Designing a nanobody against a histidine kinase domain

The target is a Desulfosarcina protein containing a signal transduction histidine kinase dimerisation/phosphoacceptor domain: MVPEATKALSEKQVVTHEFVNSLTSVRSLSALLADYPGLDAGDRNRFINIVRDETERLVRLMDRLNVVTETTA

The starting binder is a 118-residue nanobody: EVQLVESGGGVVQPGRSLRLSCAASGFPLSLSFMHWVRQAPGKGLEWIGNINSRDLIIYNPSLKSLVTISRDDSTNTLYLQMNSLRAEDTAIYYCAREEPFDIGSYYWGKGTLVTVSS

Predicted starting complex, target first:
Amino acid sequence: MVPEATKALSEKQVVTHEFVNSLTSVRSLSALLADYPGLDAGDRNRFINIVRDETERLVRLMDRLNVVTETTA
Amino acid sequence: EVQLVESGGGVVQPGRSLRLSCAASGFPLSLSFMHWVRQAPGKGLEWIGNINSRDLIIYNPSLKSLVTISRDDSTNTLYLQMNSLRAEDTAIYYCAREEPFDIGSYYWGKGTLVTVSS
């Protein structure tokens, strides 16, 4: 049981997974907003606010990804 | 290897509640984007809701008053709580993992049958 010595994997992979998770949420909510034009105003506003929040998270995750990838090699 | 095993289905009377489990192995649910989906006899797939790695939960608006999704990271198990069941809720219920680097592709569980019958 000798794993390969270097596992510099998890931070970059974790950030990438978080990015994909937020992107998938945005895609899912965008589809709901398009497919349910009869949503009541409360639900529609809630979904829009979540899209805004997740989009801002994507920006922060891009910043984290840049830091991780710009670490001296 | 990745595995998803649903359980908790069975025959229940109308008006009752039921909690389904989806036991995951081979990957951490805490990093995953998961869905619950169902298929009634003779019908297509109906999406119930999803949960992301940060417990952001989105429900199908048509079902939001009837269902609750939750996740227990210590047991790597996803749950679907269903309330006030009706005959039209009879279906095979599946959990699914959205592939992390192939969005729109899913790893499906085997399904668990729920029959709502008087």

The site is mostly helical. The binder's CDR loops meet a largely polar stretch from target T16 to L29, and CDR2 also reaches target I50, E54 and R57. The framework covers target L32, Y36, L39 and D43.

All structures and outcomes here are computed from modelled interfaces, not measured. Numbering is sequential along each chain rather than by an antibody scheme. Mutations always refer to the binder, and each candidate is built on and compared with the baseline, the best design so far.

Q: What does L29I do at a CDR1 position with no lasting target contact?

A: It is predicted to be deleterious. The isoleucine makes no lasting contact either, and binder E98 gains a salt bridge to target R27, so the contacts do not explain the result.

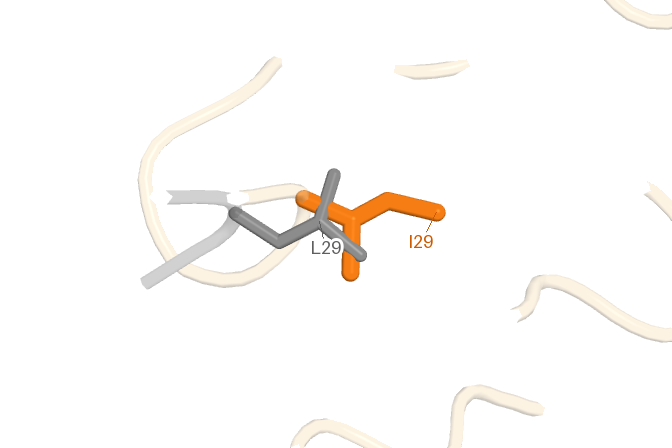
L29I has no target residue near enough to draw; close-ups show old side chains in gray, new ones in orange and target residues in blue. Here and below, any dashes link polar atoms that lie close in one sampled model; only those that persist from model to model count as bonds in the text.

Q: In CDR2, N52 hydrogen-bonds to target S25 and I58 rests on target L29, while R54 bonds to target S22, pairs with E54 and lies against R57. How does N52L+R54H+I58N fare?

A: It is computed to be highly unfavorable. No reliable pose emerges, but histidine, shorter than arginine and mostly uncharged, probably cannot keep the salt bridge. All three mutations may contribute.

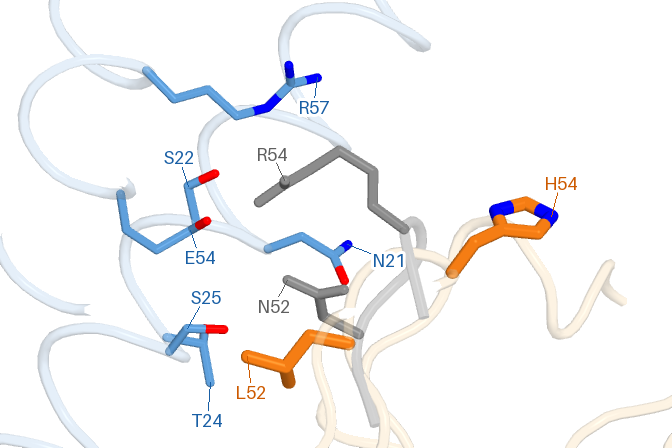
R54H and N52L, overlaid on the baseline pose, with target S22, S25, E54 and R57.

Q: Binder F33 lies against target N21, T24 and S25. What follows from F33Y?

A: The candidate is less likely to bind, by the model. Its placement is uncertain, though the added hydroxyl may crowd the helix.

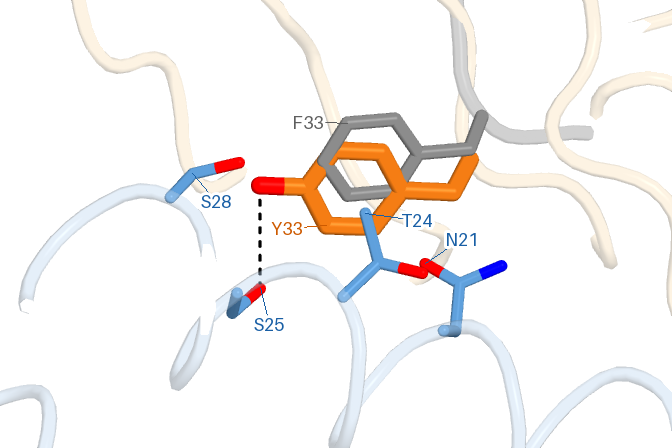
F33Y with target N21, T24, S25 and S28.

Q: What about L31I+F33Y+D55G? Binder L31 bonds to target N21 through its backbone, and D55 has no regular partner.

A: This is predicted to be damaging. Y33 keeps the ring's packing and hydrogen-bonds to target S25, but I31 only grazes target N21. The larger ring may shift CDR1 away from its backbone bond.

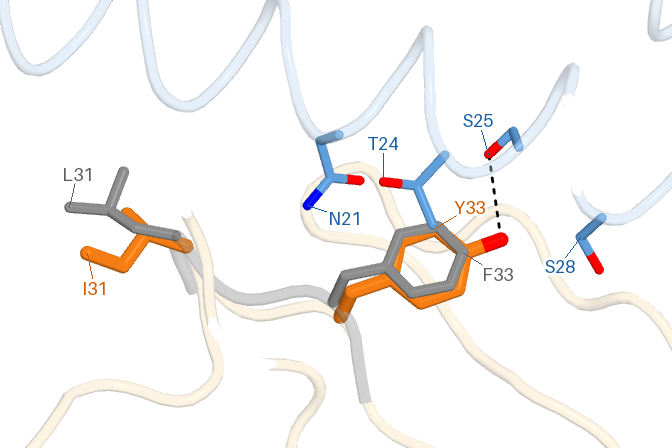
F33Y and L31I with target N21, T24 and S25.

Q: CDR1 residue S32 just brushes target N21. What does S32H do?

A: It is computed to be unfavorable. The pose is unresolved, so poor room for a ring is only a possible explanation.

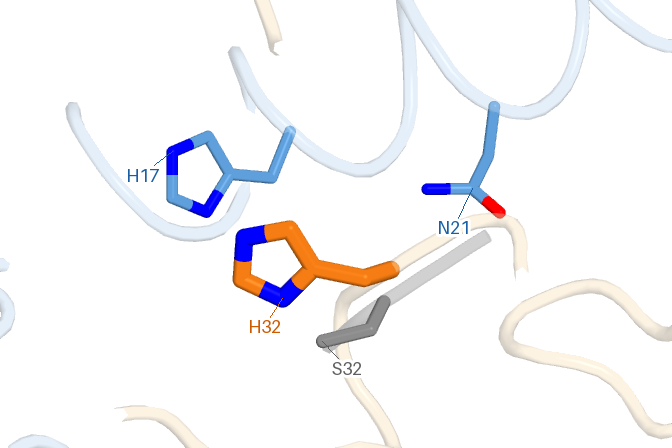
S32H with target H17 and N21.

Q: N52Q lengthens the amide that bonds to target S25 by one carbon. What is the effect?

A: It is predicted to be strongly deleterious. No dependable pose is found, but such a cost for so modest a change suggests that space here is tight.

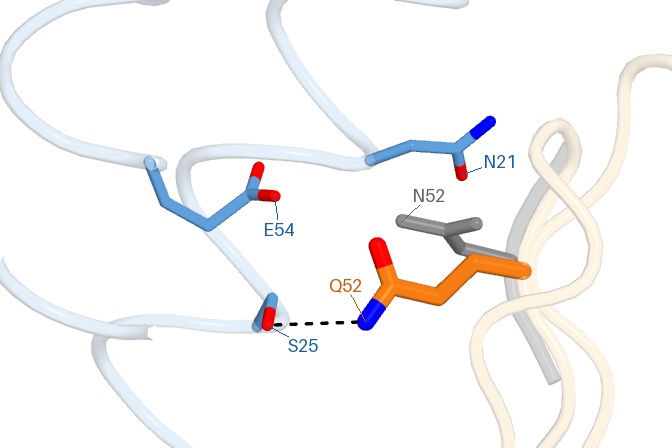
N52Q with target N21, S25 and E54.

Q: F33K+R54Q+L56I+I57A changes the ring over target T24, the partner of target E54, a leucine on target I50 and E54, and an isoleucine skimming target R46. What results?

A: By the model, binding is far less likely. The geometry is uncertain, but removing a salt bridge and putting a charge where a ring packs could both be costly.

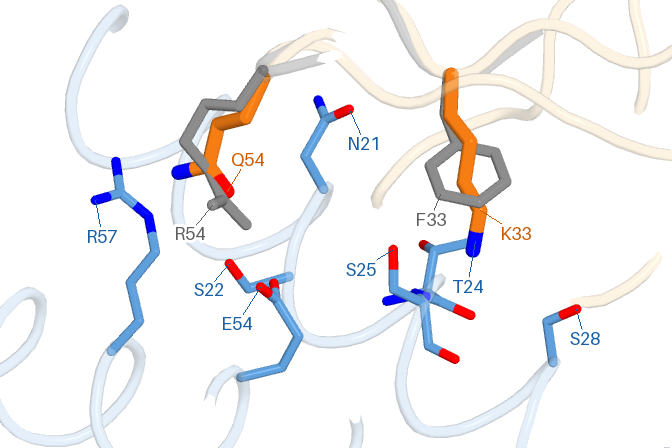
R54Q and F33K, overlaid on the baseline pose, with target N21, T24, E54 and R57.

Q: In CDR3, P100 rests on target H17, and I103 on target V20, L23 and R27. How does R54G+P100N+I103V fare?

A: It is predicted to be severely damaging. The model cannot place it reliably. Glycine cannot pair with target E54 and valine offers less packing surface, which may explain the drop.

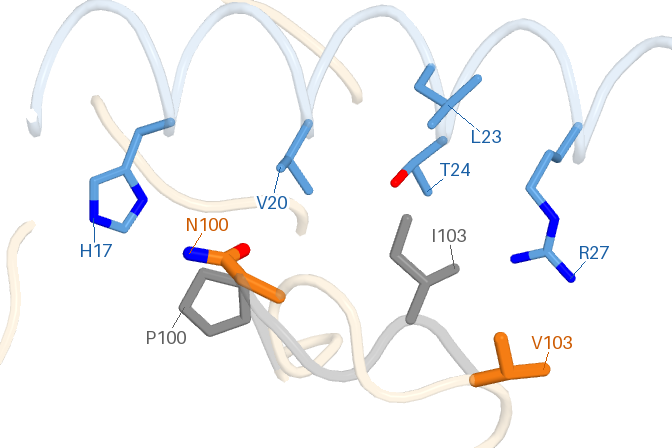
I103V and P100N, overlaid on the baseline pose, with target H17, V20, L23 and R27.

Q: Binder P28 has no persistent target contact. What happens when it changes alongside an earlier trio, in P28T+L31I+F33Y+D55G?

A: The set is computed to be unfavorable. Y33 again bonds to target S25, but position 31 loses its bond to target N21, as does binder N50 to target S28. The new bond seems a poor trade.

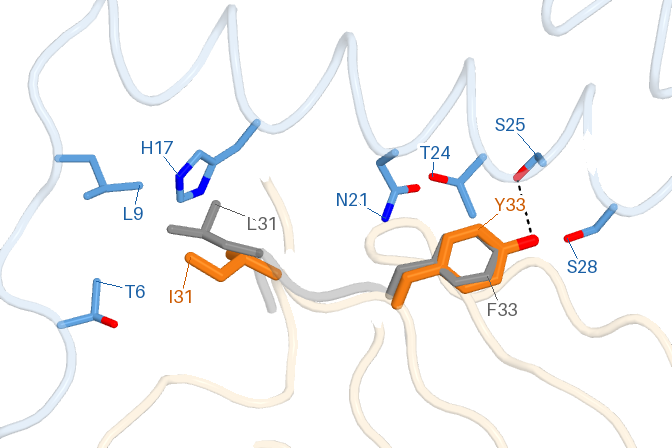
F33Y and L31I with target H17, N21, S25 and S28.

Q: P28T+L31I+D102L+I103P alters two CDR1 positions, the noncontacting D102, and the isoleucine on target V20, L23 and R27. What is the outcome?

A: It is predicted to be neutral, and the starting design remains the baseline. I31 keeps the backbone bond, while P103 packs only against target R27. Isoleucine's wider contact may add little, unless the other mutations compensate.

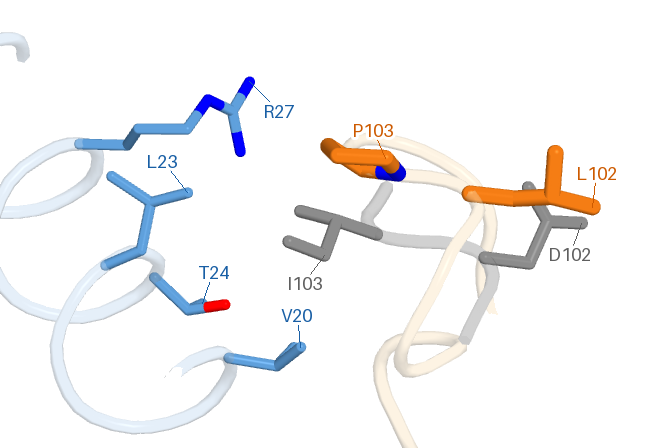
I103P and D102L with target V20, L23 and R27.

Q: What does F33D+R54N+G104S do? It replaces the ring over target T24, the arginine paired with target E54, and a glycine grazing target R27.

A: It is computed to be very unfavorable. No trustworthy pose results. Burying an acid and losing the salt bridge are plausible causes.

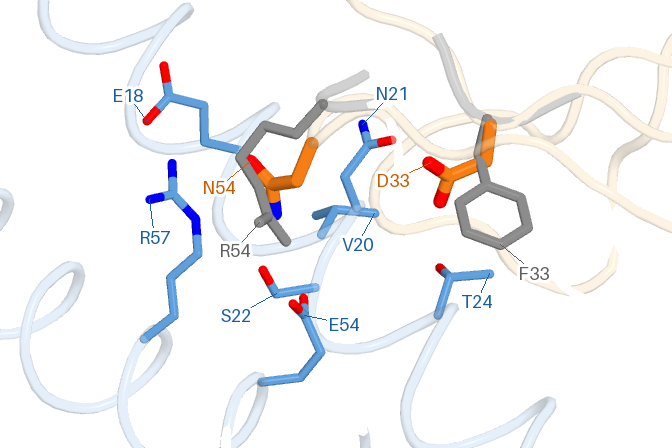
R54N and F33D, overlaid on the baseline pose, with target N21, T24, E54 and R57.

Q: CDR2 residue S53 makes a backbone hydrogen bond to target N21. How does S53D fare?

A: It is predicted to be beneficial and enters the baseline. D53 keeps that bond, packs against target N21 and forms a salt bridge with target R57, which probably outweighs repulsion from nearby target E18. Binder L31 also gains packing on target H17, and F33 a backbone bond to target N21.

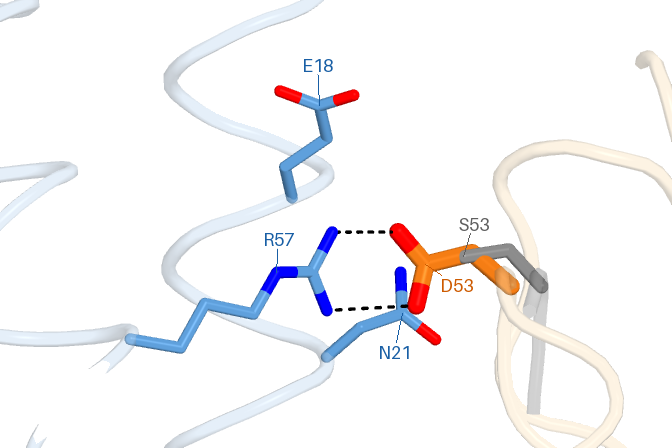
S53D with target E18, N21 and R57.

Q: Binder L31 now touches target H17 and bonds to N21. What does L31I do alone?

A: It is predicted to be tolerated, with no clear gain, and is not kept. Both contacts persist, as is reasonable for an isomer bonding through its backbone.

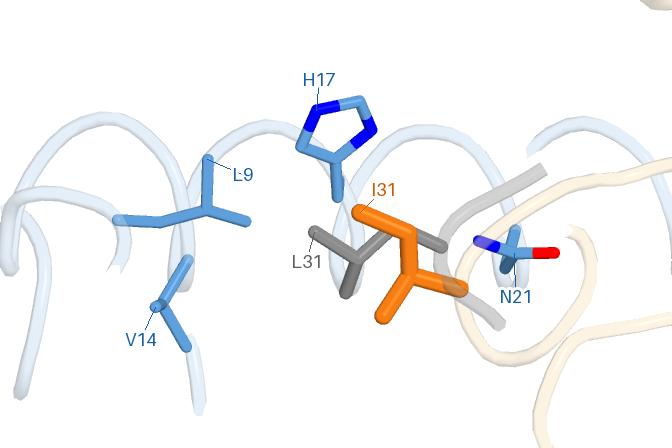
L31I with target L9, V14, H17 and N21.

Q: Binder G26 skims target A5 and T6, while F33 and N52 both contact target N21 and S25. What comes of G26S+L31I+F33V+N52A?

A: The candidate is more likely to bind, by the model, and becomes the baseline. V33 packs against target N21 and T24, and A52 against N21, giving up the S25 bond. I31 keeps its contacts and S26 has no steady ones. Binder I58 trades target F47 for S25, and P61 reaches target L32. Smaller residues at 33 and 52 may let the helix settle closer, though neither is tested alone.

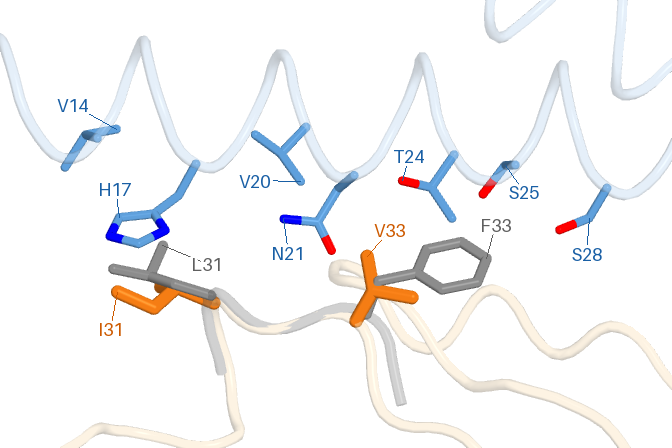
F33V and L31I with target H17, V20, N21 and T24.

Q: Binder I31, A52 and F101 rest on target H17, N21 and T16, respectively. What about I31F+A52T+F101I?

A: This is predicted to be highly damaging. F31 packs against target L9, T52 makes only glancing contact, and I101 leaves target T16. Binder N50 loses its bond to target S28, and I58 its contact with target S25, suggesting that the branched threonine displaces CDR2.

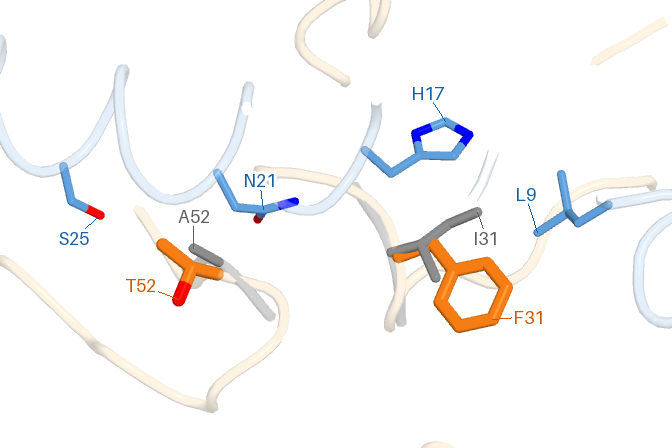
I31F and A52T with target L9, H17, N21 and S25.

Q: I31L+D53S+P100F changes two residues on target H17 and the partner of target R57. What follows?

A: Binding is much less likely, by the model. L31 bonds to target H17 instead of N21, F100 touches target T16 and H17, and S53 lacks the salt bridge. That loss probably matters, and removing proline may also loosen CDR3.

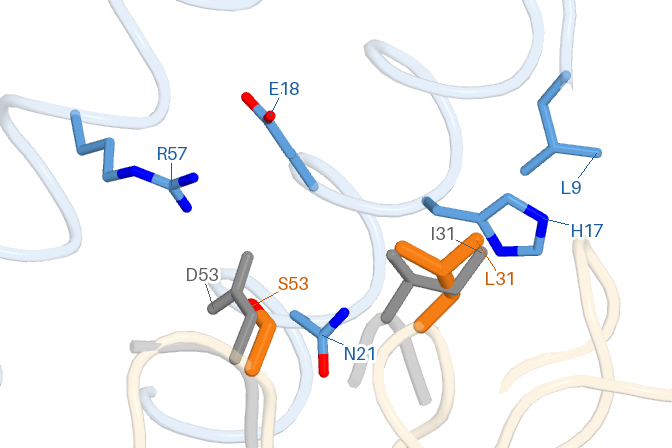
I31L and D53S with target H17, N21 and R57.

Q: All four residues replaced in I31L+S32D+A52R+D53E border target N21, and D53 also pairs with target R57. How does it fare?

A: It is computed to be strongly unfavorable. D32 bonds to target H17, R52 bonds to target S25, and E53 keeps the salt bridge. However, E53 sits near target E18 and loses the backbone bond to N21, while binder L56 leaves target E54. Added bulk and repulsion may outweigh the new bonds.

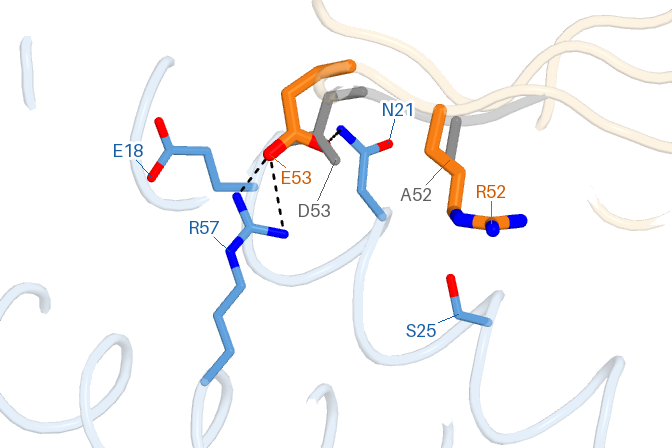
D53E and A52R with target E18, N21, S25 and R57.

Q: Binder P28 has no steady partner, F101 touches target T16, and I103 covers target V20, L23 and R27. What does P28S+F101Y+I103Y do?

A: It is predicted to be advantageous and is kept. S28 stays free and Y101 stays on target T16. Y103 retains the packing and adds hydrogen bonds to target R27 and to T24, including its backbone. Binder Y106 gains a bond to target R27, while W47 and E98 reach target S28 and V20, respectively. Tyrosine at 103 seems to suit this mixed polar and nonpolar patch, although its effect is not isolated.

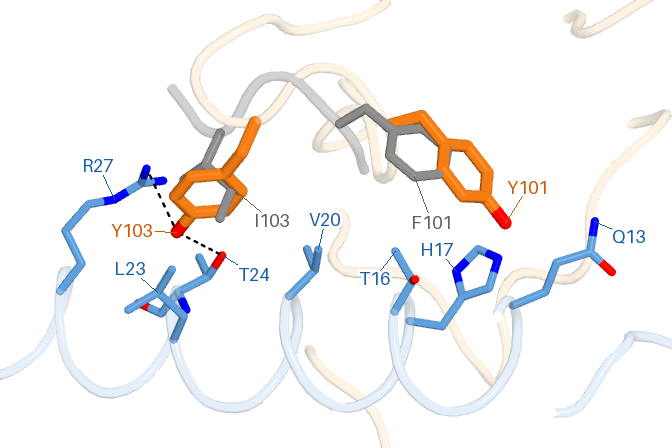
I103Y and F101Y with target T16, V20, L23, T24 and R27.

The best design carries G26S+P28S+L31I+F33V+N52A+S53D+F101Y+I103Y and, by the model, is far more likely to bind than the start: EVQLVESGGGVVQPGRSLRLSCAASSFSLSISVMHWVRQAPGKGLEWIGNIADRDLIIYNPSLKSLVTISRDDSTNTLYLQMNSLRAEDTAIYYCAREEPYDYGSYYWGKGTLVTVSS

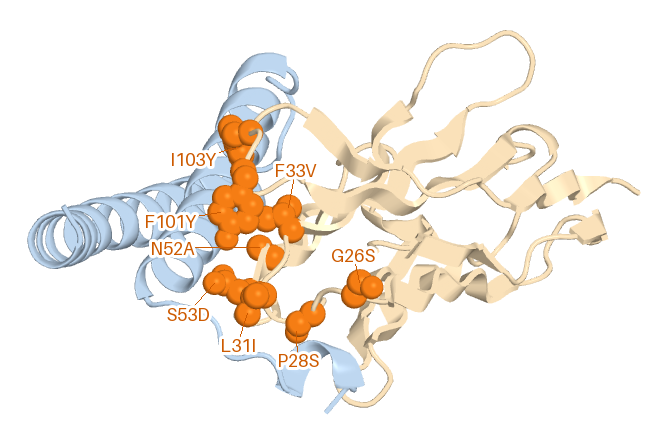
The final complex, with the target pale blue, the binder pale orange and the changed side chains as orange spheres.

The predictions favor a close fit around target N21, with backbone bonds from binder positions 31 and 53 and compact side chains, valine and alanine together, at 33 and 52. They favor complementary charges in CDR2: aspartate at 53 for target R57 and, on evidence from combined mutations only, arginine at 54 for target E54. In CDR3, the preferred design keeps proline at 100 and an aromatic ring at 101, with a tyrosine at 103 that both packs and hydrogen-bonds. It also retains the bond from binder N50 to target S28, nonpolar packing at 56 and 58, and the untested framework contacts.

The predictions disfavor tyrosine at 33, histidine at 32, isoleucine at 29 and glutamine at 52. Combinations that put a charge at 33, place a long or branched residue at 52, or remove R54 also fare poorly. On this surface, an extra hydrogen bond appears worthwhile only when the surrounding fit survives.